Design review of a nanobody against bacterial endonuclease III

The starting design is a 126-residue nanobody that sits on a patch of helices and loops of endonuclease III, a bacterial DNA repair enzyme, and touches it with all three binding loops (CDR1, CDR2 and CDR3). Every structure and outcome here is a computed prediction, untested by experiment. Residues are numbered sequentially along each chain, not by an antibody scheme.

Target sequence: MPSPKYPSTVWDVAAALQNRYRDFNHYNLKNPLDELLFIICSTKTGEASYRSTFRSLKETFPTHYQIAEAPAEYIARPIVSGGLSNQKAKSIRELLDIIVEKFGEPTLKPLRKMGDEEAEAFLLSLPGVGKKVARCVLMYSLGRQVFPVDTHCWRIARRLGWVRPTQKDKHCAPRDMDRLQSKIPPELRYSLHVNMISLGREICTPTAPRCDECPVSTWCPKINAH

Starting design: QVQLVESGGGPVEAGGSLRLSCAASGRTSSILRMAWFRQAPGKEREFLSVLYWRYNVASIADSVKGRFTMSRDPAKITVYLQMNGLKPEDTAVYYCAAITEFSPEPLDSPEQWTDWGQGTQVTVSS

Co-folded model of the target and the binder:
């Protein structure tokens, strides 16, 4: 296949962000099923609550075999503090049934033997799992060179001119996530993902970004930033 | 409403081996887990192992890990406890248990197990 054409600024932006933020990341669960469950528990949950919500789930069900046997109502009890506990528990119940049907056990370790595209397709087949969540599992737990696109990554990439939205409301559609990933060299994807989140929280915020303090301002056309 | 019958106990010399069997009958399609416990005279029941029926996966308690293993024959609806390197302190009544309804209680809590066998005596001589 022909080599993808990367934005001319991608290497400079990656280096500047790594110098500022050092690839700092709080999300590092080695087990991919634990990572998936953690992300589901964290949905629409305040940062102060989401770790304790997941800890409560793991304390109630120390093994995946125990949670895989549990009716949804029992799964909901330890995660009530994280909000939407009935909806999250239903999703967890359903995805565990699909995982067990596919692999014979409540485990995502077989994904380690799959290529990136096959593993992503399986994760996407799970209820409630979109492309961002699937790529988070692949990147954080399986070490894959994929690019999860959250709201920070999407906003920053648009402002940098690396992508243009395909939707009128500038929403990041699934195909937009693929286009952004293709603009990033595989070896830079982890670092850019985690550091763009830090940049998006601290400086390149949704409203009133502080471009005068931005470590990548030199390379940024600030498209629709103001 | 699962009936459990243990067999295979008896006297054995230290260092020897035994295989216990537990055959299940009745509403066996409801079985979620099966377990082995033991109770030495004057002591409380001690959890030894659990088998998650659907997955055919067993977990062994640390106190007997390396010496005991658990397995099943799904055609006979039977679980086994293979006991090797037996010691006099393994002398106990060995119980099979099953759970047919989900329980959030710890695995080693006898209260979670809904059905119990009558037990089989294992006596390990010096």
């Amino acid at each position: 296949m022909p080599s993808p054409k990367y934005p001319s600024t991608v290497w400079d932006v990656a280096a500047a962000l790594q110098n500022r933020y050092r690839d700092f990341n709080h999300y590092n669960l080695k087990n991919p099923l634990d990572e998936l469950l953690f992300i589901i528990c964290s949905t629409k949950t305040g940062e102060a609550s989401y770790r304790s919500t997941f800890r409560s789930l793991k304390e109630t069900f120390p093994t995946h075999y125990q949670i895989a046997e549990a009716p949804a109502e029992y799964i909901a009890r330890p995660i009530v503090s994280g909000g939407l506990s009935n909806q999250k528990a239903k999703s967890i119940r359903e995805l565990l049934d699909i995982i067990v049907e596919k692999f014979g056990e409540p485990t995502l370790k077989p994904l380690r033997k799959m290529g990136d595209e096959e593993a992503e397709a399986f994760l996407l087949s799970l209820p409630g799992v979109g492309k961002k969540v699937a790529r988070c599992v692949l990147m954080y737990s399986l070490g894959r060179q994929v690019f999860p696109v959250d709201t920070h990554c999407w906003r920053i990439a648009r402002r940098l001119g690396w992508v243009r939205p395909t939707q009128k409301d500038k929403h990041c559609a699934p195909r937009d996530m693929d286009r952004l990933q293709s603009k990033i060299p595989p070896e830079l994807r982890y670092s850019l993902h985690v550091n763009m989140i830090s940049l998006g929280r601290e400086i390149c915020t949704p409203t009133a970004p502080r471009c005068d303090e931005c470590p990548v301002s030199t390379w940024c056309p600030k498209i629709n930033a103001h | 409403q699962v009936q459990l019958v243990e067999s295979g106990g008896g006297p054995v010399e230290a260092g020897g081996s035994l295989r216990l069997s537990c055959a299940a009958s009745g509403r066996t399609s409801s079985i979620l887990r099966m377990a082995w416990f033991r109770q030495a005279p004057g002591k409380e029941r001690e959890f030894l192992s659990v088998l998650y029926w659907r997955y055919n996966v067993a977990s062994i308690a640390d106190s007997v890990k390396g010496r005991f293993t658990m397995s099943r024959d799904p055609a006979k609806i039977t679980v086994y406890l293979q006991m090797n390197g037996l010691k006099p302190e393994d002398t106990a009544v060995y119980y099979c248990a099953a759970i047919t309804e989900f329980s959030p209680e710890p695995l080693d809590s006898p209260e979670q197990w809904t059905d119990w066998g009558q037990g089989t005596q294992v006596t390990v001589s010096s």

In CDR1, the binder's Arg33 forms a salt bridge with target Glu69. In CDR2, Tyr52 lies against the target's helical residues Tyr65, Gln66 and Glu69, Val57 meets target Tyr65, and Tyr55 reaches target Tyr65, Val100, Glu105 and Pro106. In CDR3, Phe102 sits among target Phe61, Glu69, Ala70, Pro71 and Tyr74, while Pro104 rests on target Tyr74. Each mutant is built on and compared with the reference, meaning the best design so far.

The first mutation, Ile99 to Leu, is predicted to strengthen the interaction with the target. Neither side chain makes lasting contact with the target from this CDR3 position, so the contacts do not explain the gain. Moving the branch point away from the backbone may let the loop settle differently. Leu99 is carried forward.

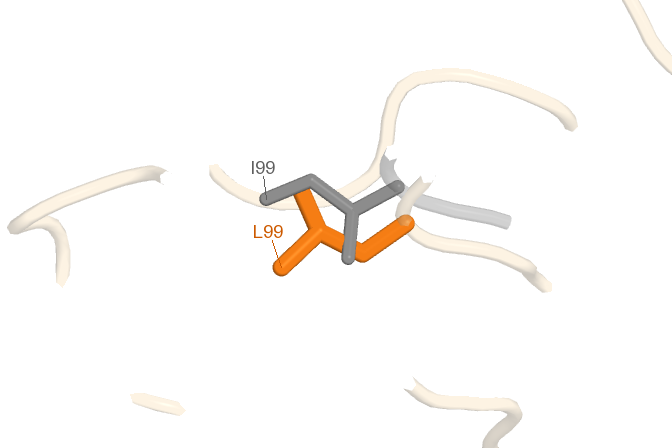
Ile99 to Leu, with the old side chain in gray and the new in orange; target residues, blue in close-ups, are too distant to be drawn here. Here and below, any dashes link polar atoms that lie close in one sampled model; the text follows the consensus of the predictions, so the two can differ.

The Tyr52 to Phe mutant is expected to bind more strongly. The ring keeps the same partners, target Tyr65, Gln66 and Glu69, and loses only its hydroxyl. This suggests that the ring does the useful packing, while the hydroxyl may cost more to bury than it returns. Phe52 joins the reference.

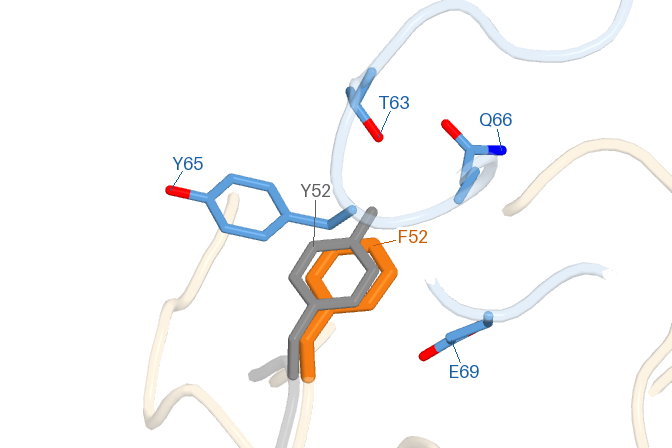
Tyr52 to Phe beside target Thr63, Tyr65, Gln66 and Glu69.

Judged against the reference, a mutant combining Leu32 to Arg, Tyr55 to His and Phe102 to Ile has a far looser predicted hold on the target. It cannot be placed reliably, so its contacts are unknown. In the reference, Leu32 only grazes target Glu69, whereas Tyr55 and Phe102 cover the largely nonpolar surfaces around target Val100 and Pro71, respectively. Shrinking both aromatic residues could cost packing, but the three effects cannot be separated. The mutant is dropped.

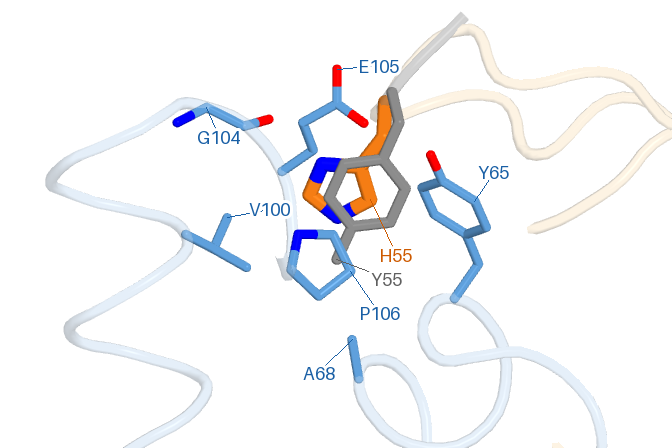
Tyr55 to His, overlaid on the earlier design's pose, with target Tyr65, Ala68, Val100, Gly104, Glu105 and Pro106.

Leu32 to Ile together with Phe102 to Ile is estimated to diminish binding greatly. Ile32 now rests against target Glu69. Ile102 still reaches target Glu69, Pro71 and Tyr74 but loses Phe61 and Ala70, and binder Pro104 comes away from target Tyr74. A short, branched side chain seems unable to fill the space of the ring, although the mutation at 32 may share the blame. Neither is kept.

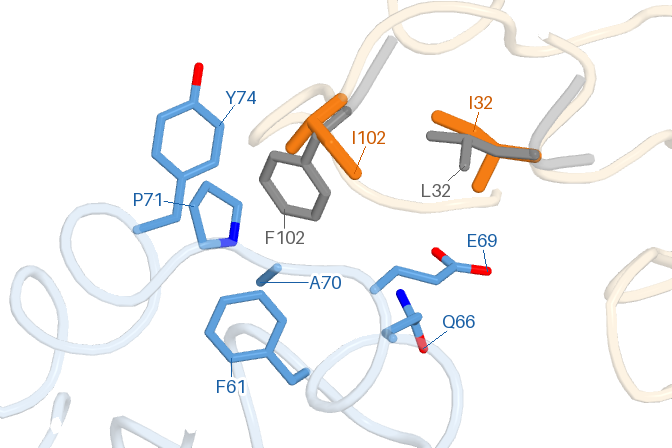
Phe102 to Ile and Leu32 to Ile with target Phe61, Gln66, Glu69, Ala70, Pro71 and Tyr74.

Changing Thr114 to Gly is expected to leave the nanobody about as good a binder as before. This CDR3 position has no consistent contact with the target with or without its side chain, which fits the neutral result. The reference retains Thr114.

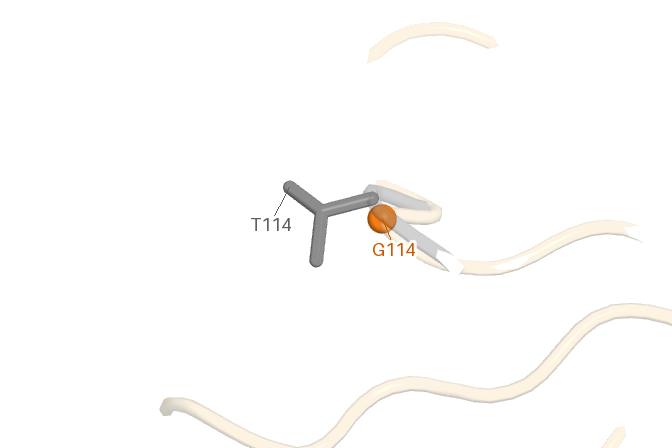
Thr114 to Gly, with no target residue near enough to draw.

The thing to know about Phe102 to Val is that it sharply weakens the predicted interaction. No dependable placement emerges, and here the loss belongs to a single mutation. Valine is hydrophobic but probably too short to span the target surface from Phe61 to Tyr74, so nonpolar character alone appears insufficient. Phe102 stays.

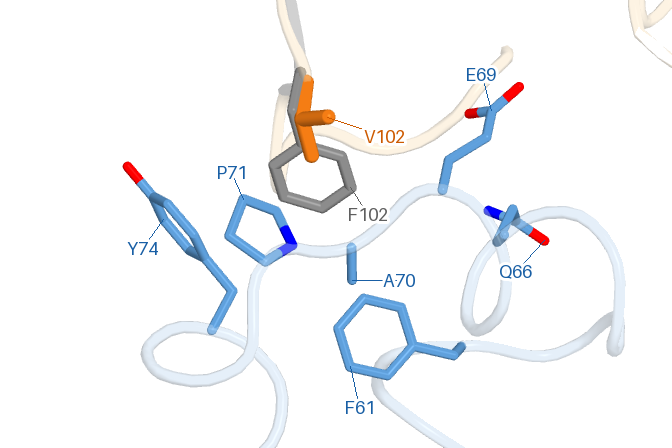
Phe102 to Val, overlaid on the earlier design's pose, with target Phe61, Gln66, Glu69, Ala70, Pro71 and Tyr74.

The mutant that takes the binder's Glu105 to Leu and Glu111 to Asp is predicted to bind more strongly. Neither CDR3 position engages the target steadily, before or after. One mutation removes a negative charge and the other shortens an acidic side chain. Less repulsion from an acidic patch or a change in loop shape could be responsible, but the contacts offer no explanation and neither mutation can be credited alone. Both enter the reference.

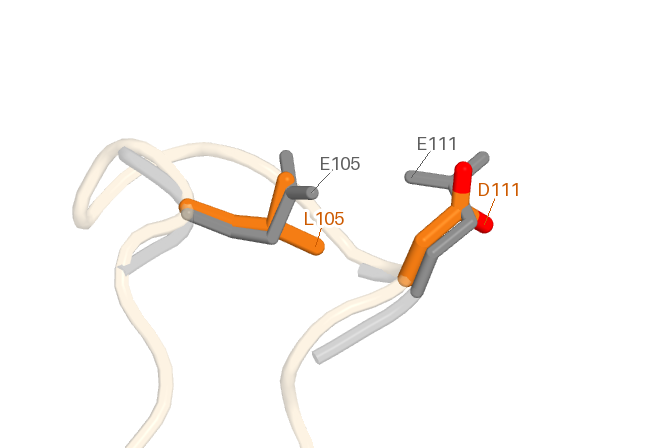
Binder Glu105 to Leu and Glu111 to Asp, with no target residue in drawing range.

With Ser30 to Asp, Asp108 to Ser and Thr114 to Gly, the modelled hold on the target is about as firm as that of the reference. In effect a negative charge moves from CDR3 to CDR1, and none of the old or new residues has a stable target partner. The reference is unchanged.

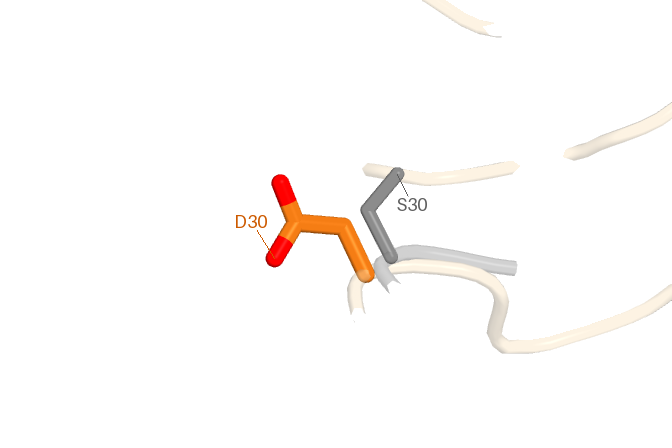
Ser30 to Asp, with no target residue close enough to show.

Asp108 to Ser on its own is estimated to make essentially no difference to binding. Neither residue holds a contact with the target, and the result suggests that removing negative charge from CDR3 does not help everywhere. This mutant is set aside.

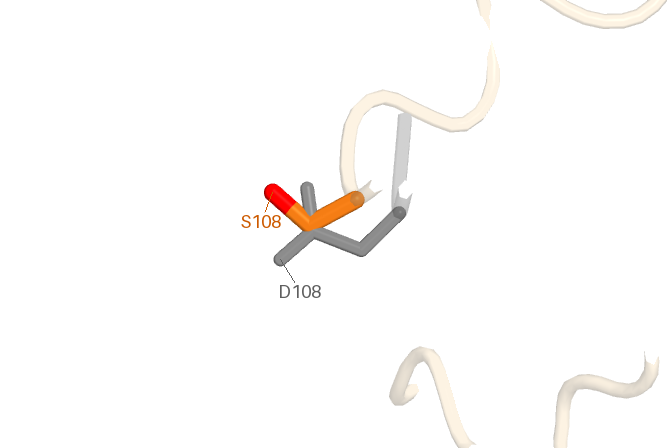
Asp108 to Ser, with no target residue near enough to appear.

Mutating Arg33 to Tyr and Phe102 to Thr is expected to leave a much weaker binder. Its position on the target is uncertain. Tyrosine has no positive charge to sustain the salt bridge with target Glu69, and threonine offers a small polar group where a ring lay against target Phe61 and Pro71. Since shrinking residue 102 can be so costly by itself, the value of Arg33 remains unresolved. Both mutations are discarded.

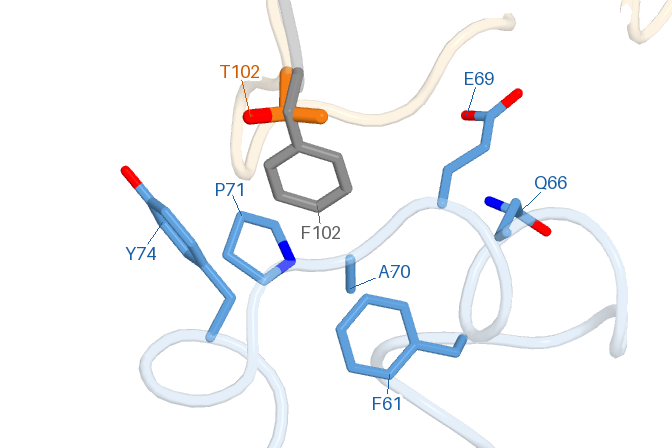
Phe102 to Thr, overlaid on the earlier design's pose, with target Phe61, Gln66, Glu69, Ala70, Pro71 and Tyr74.

The combination of Phe52 to Tyr, Tyr55 to Lys and Phe102 to Ile greatly weakens the computed interaction. There is no trustworthy arrangement from which to read new contacts. The mutant restores the less favored hydroxyl at 52, replaces the ring beside target Tyr65 and Val100 with a flexible, charged chain, and removes the ring at 102. Any of these may contribute, and none is retained.

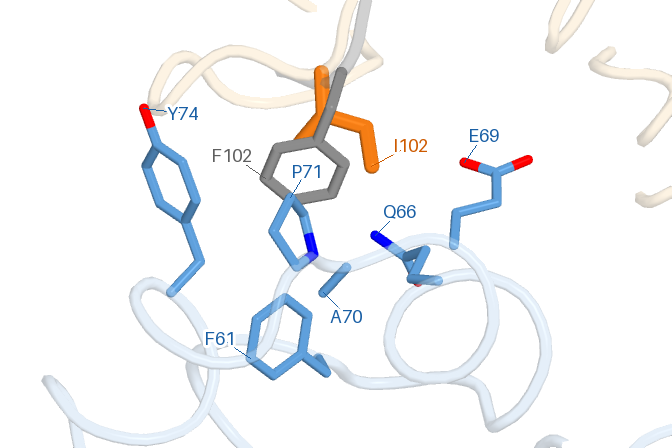
Phe102 to Ile, overlaid on the earlier design's pose, with target Phe61, Gln66, Glu69, Ala70, Pro71 and Tyr74.

The mutant carrying Tyr55 to Phe, Asn56 to Gly and Thr114 to Asp is predicted to bind about as strongly as the reference. Phe55 stays against target Tyr65, Val100 and Pro106, giving up target Glu105 and picking up Ala68. Binder positions 56 and 114 remain without persistent contacts. The ring at 55 thus appears to matter more than its hydroxyl, unless the accompanying mutations mask an effect. The reference stands.

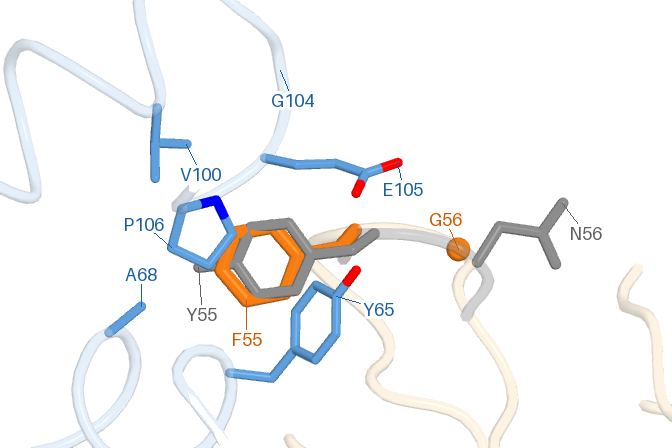
Tyr55 to Phe and Asn56 to Gly with target Tyr65, Ala68, Val100, Gly104, Glu105 and Pro106.

Compared with the reference, Asp108 to Ser, Pro110 to Gln and Trp113 to Phe together give a firmer predicted hold. None of these CDR3 positions touches the target consistently in either form, so the cause is probably indirect. Replacing proline frees the backbone and replacing tryptophan reduces bulk, either of which could reshape the loop. Ser108 was neutral alone, which points to the other mutations or to the combination. All three are carried forward.

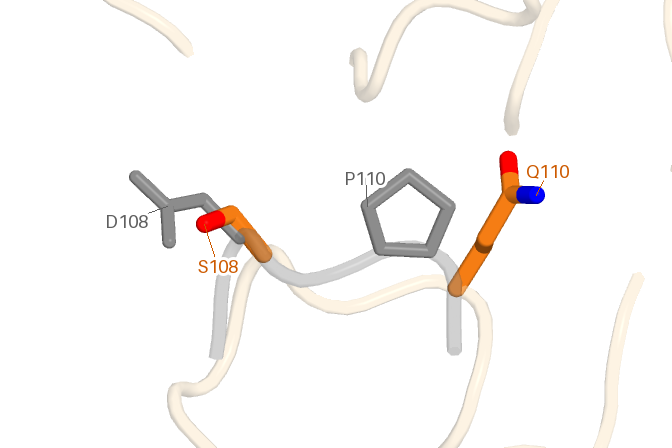
Asp108 to Ser and Pro110 to Gln, with no target residue close enough to draw.

Phe52 to Asp is estimated to reduce binding severely. The nanobody no longer settles into a clear position. The ring that covered target Tyr65, Gln66 and Glu69 gives way to a short carboxylate, which would plausibly both lose packing and repel Glu69. Phe52 is retained.

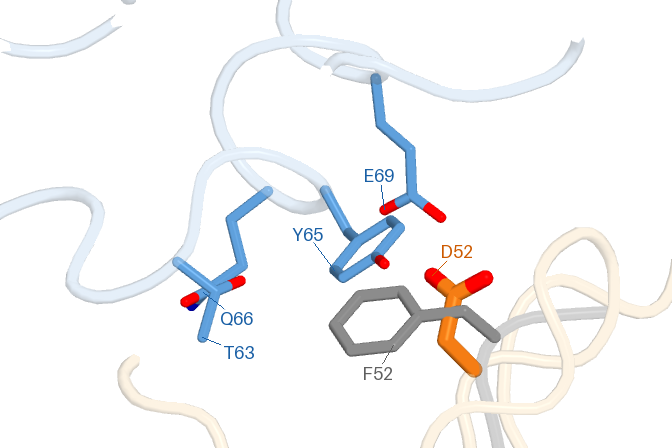
Phe52 to Asp with target Thr63, Tyr65, Gln66 and Glu69.

Changing Phe52 to Arg and Leu107 to Gln is expected to make the nanobody a far weaker binder. Arg52 touches target Tyr65 and forms a salt bridge with Glu69, but no longer reaches Gln66. Binder Leu107 also lies against target Gln66 in the reference, and Gln107 gives up that contact. Elsewhere, binder Arg33 loses its packing against target Glu69, and Phe102 parts from target Phe61. The new salt bridge apparently cannot repay these losses, though the share of each mutation is unknown. Neither is adopted.

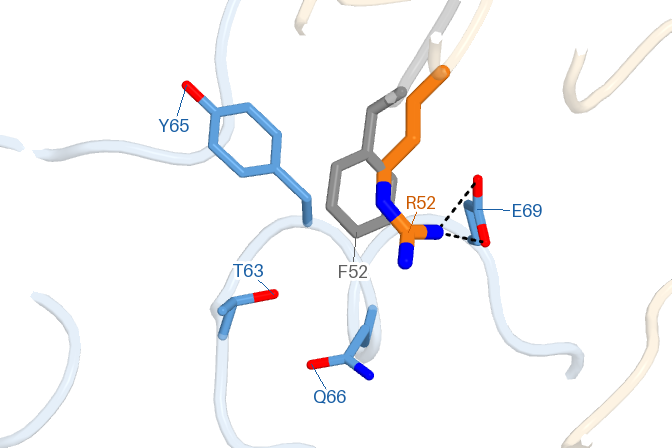
Phe52 to Arg with target Thr63, Tyr65, Gln66 and Glu69.

Phe102 to Met is predicted to weaken the interaction by a wide margin. Methionine reaches the same target residues, Phe61, Glu69, Ala70, Pro71 and Tyr74, so the list of partners does not account for the drop. A flat, rigid ring probably fits against proline and aromatic side chains better than a flexible chain does. The mutant is rejected.

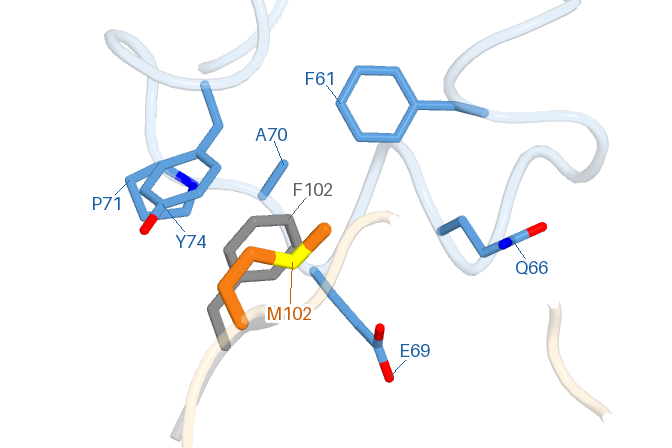
Phe102 to Met with target Phe61, Gln66, Glu69, Ala70, Pro71 and Tyr74.

The best design overall carries Tyr52 to Phe, Ile99 to Leu, Glu105 to Leu, Asp108 to Ser, Pro110 to Gln, Glu111 to Asp and Trp113 to Phe. It is predicted to bind far better than the starting design. Its confidently modelled interface preserves the original contacts and adds binder Leu107 against target Gln66.

Final design: QVQLVESGGGPVEAGGSLRLSCAASGRTSSILRMAWFRQAPGKEREFLSVLFWRYNVASIADSVKGRFTMSRDPAKITVYLQMNGLKPEDTAVYYCAALTEFSPLPLSSQDQFTDWGQGTQVTVSS

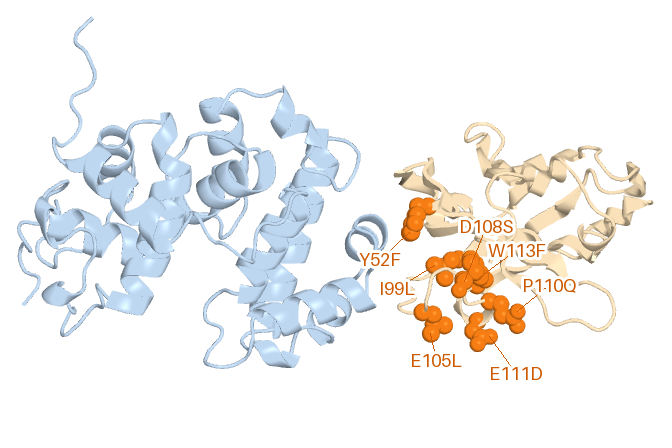
The whole final complex, with the target in pale blue, the binder in pale orange and the side chains that differ from the start as orange spheres.

For this target, the predictions favor aromatic packing around its Tyr65, Glu69 and Pro71. The clearest preference is for phenylalanine at binder position 102: Val and Met each fare far worse alone, as does every combination containing Ile or Thr. Position 52 also favors phenylalanine, ahead of tyrosine. Charge there is best avoided, though the evidence is cleaner for Asp than for Arg. Position 55 appears to accept Tyr or Phe, while His and Lys are seen only alongside the loss of Phe102 and cannot be judged separately.

Around these rings, the favored design keeps positively charged Arg33 on target Glu69, and nonpolar Val57, Pro104 and Leu107 on target Tyr65, Tyr74 and Gln66, respectively, although none of these is tested alone. The other predicted gains come from CDR3 positions without steady target contact. The predictions therefore favor varying those supporting positions while leaving the rings at 52 and 102 in place.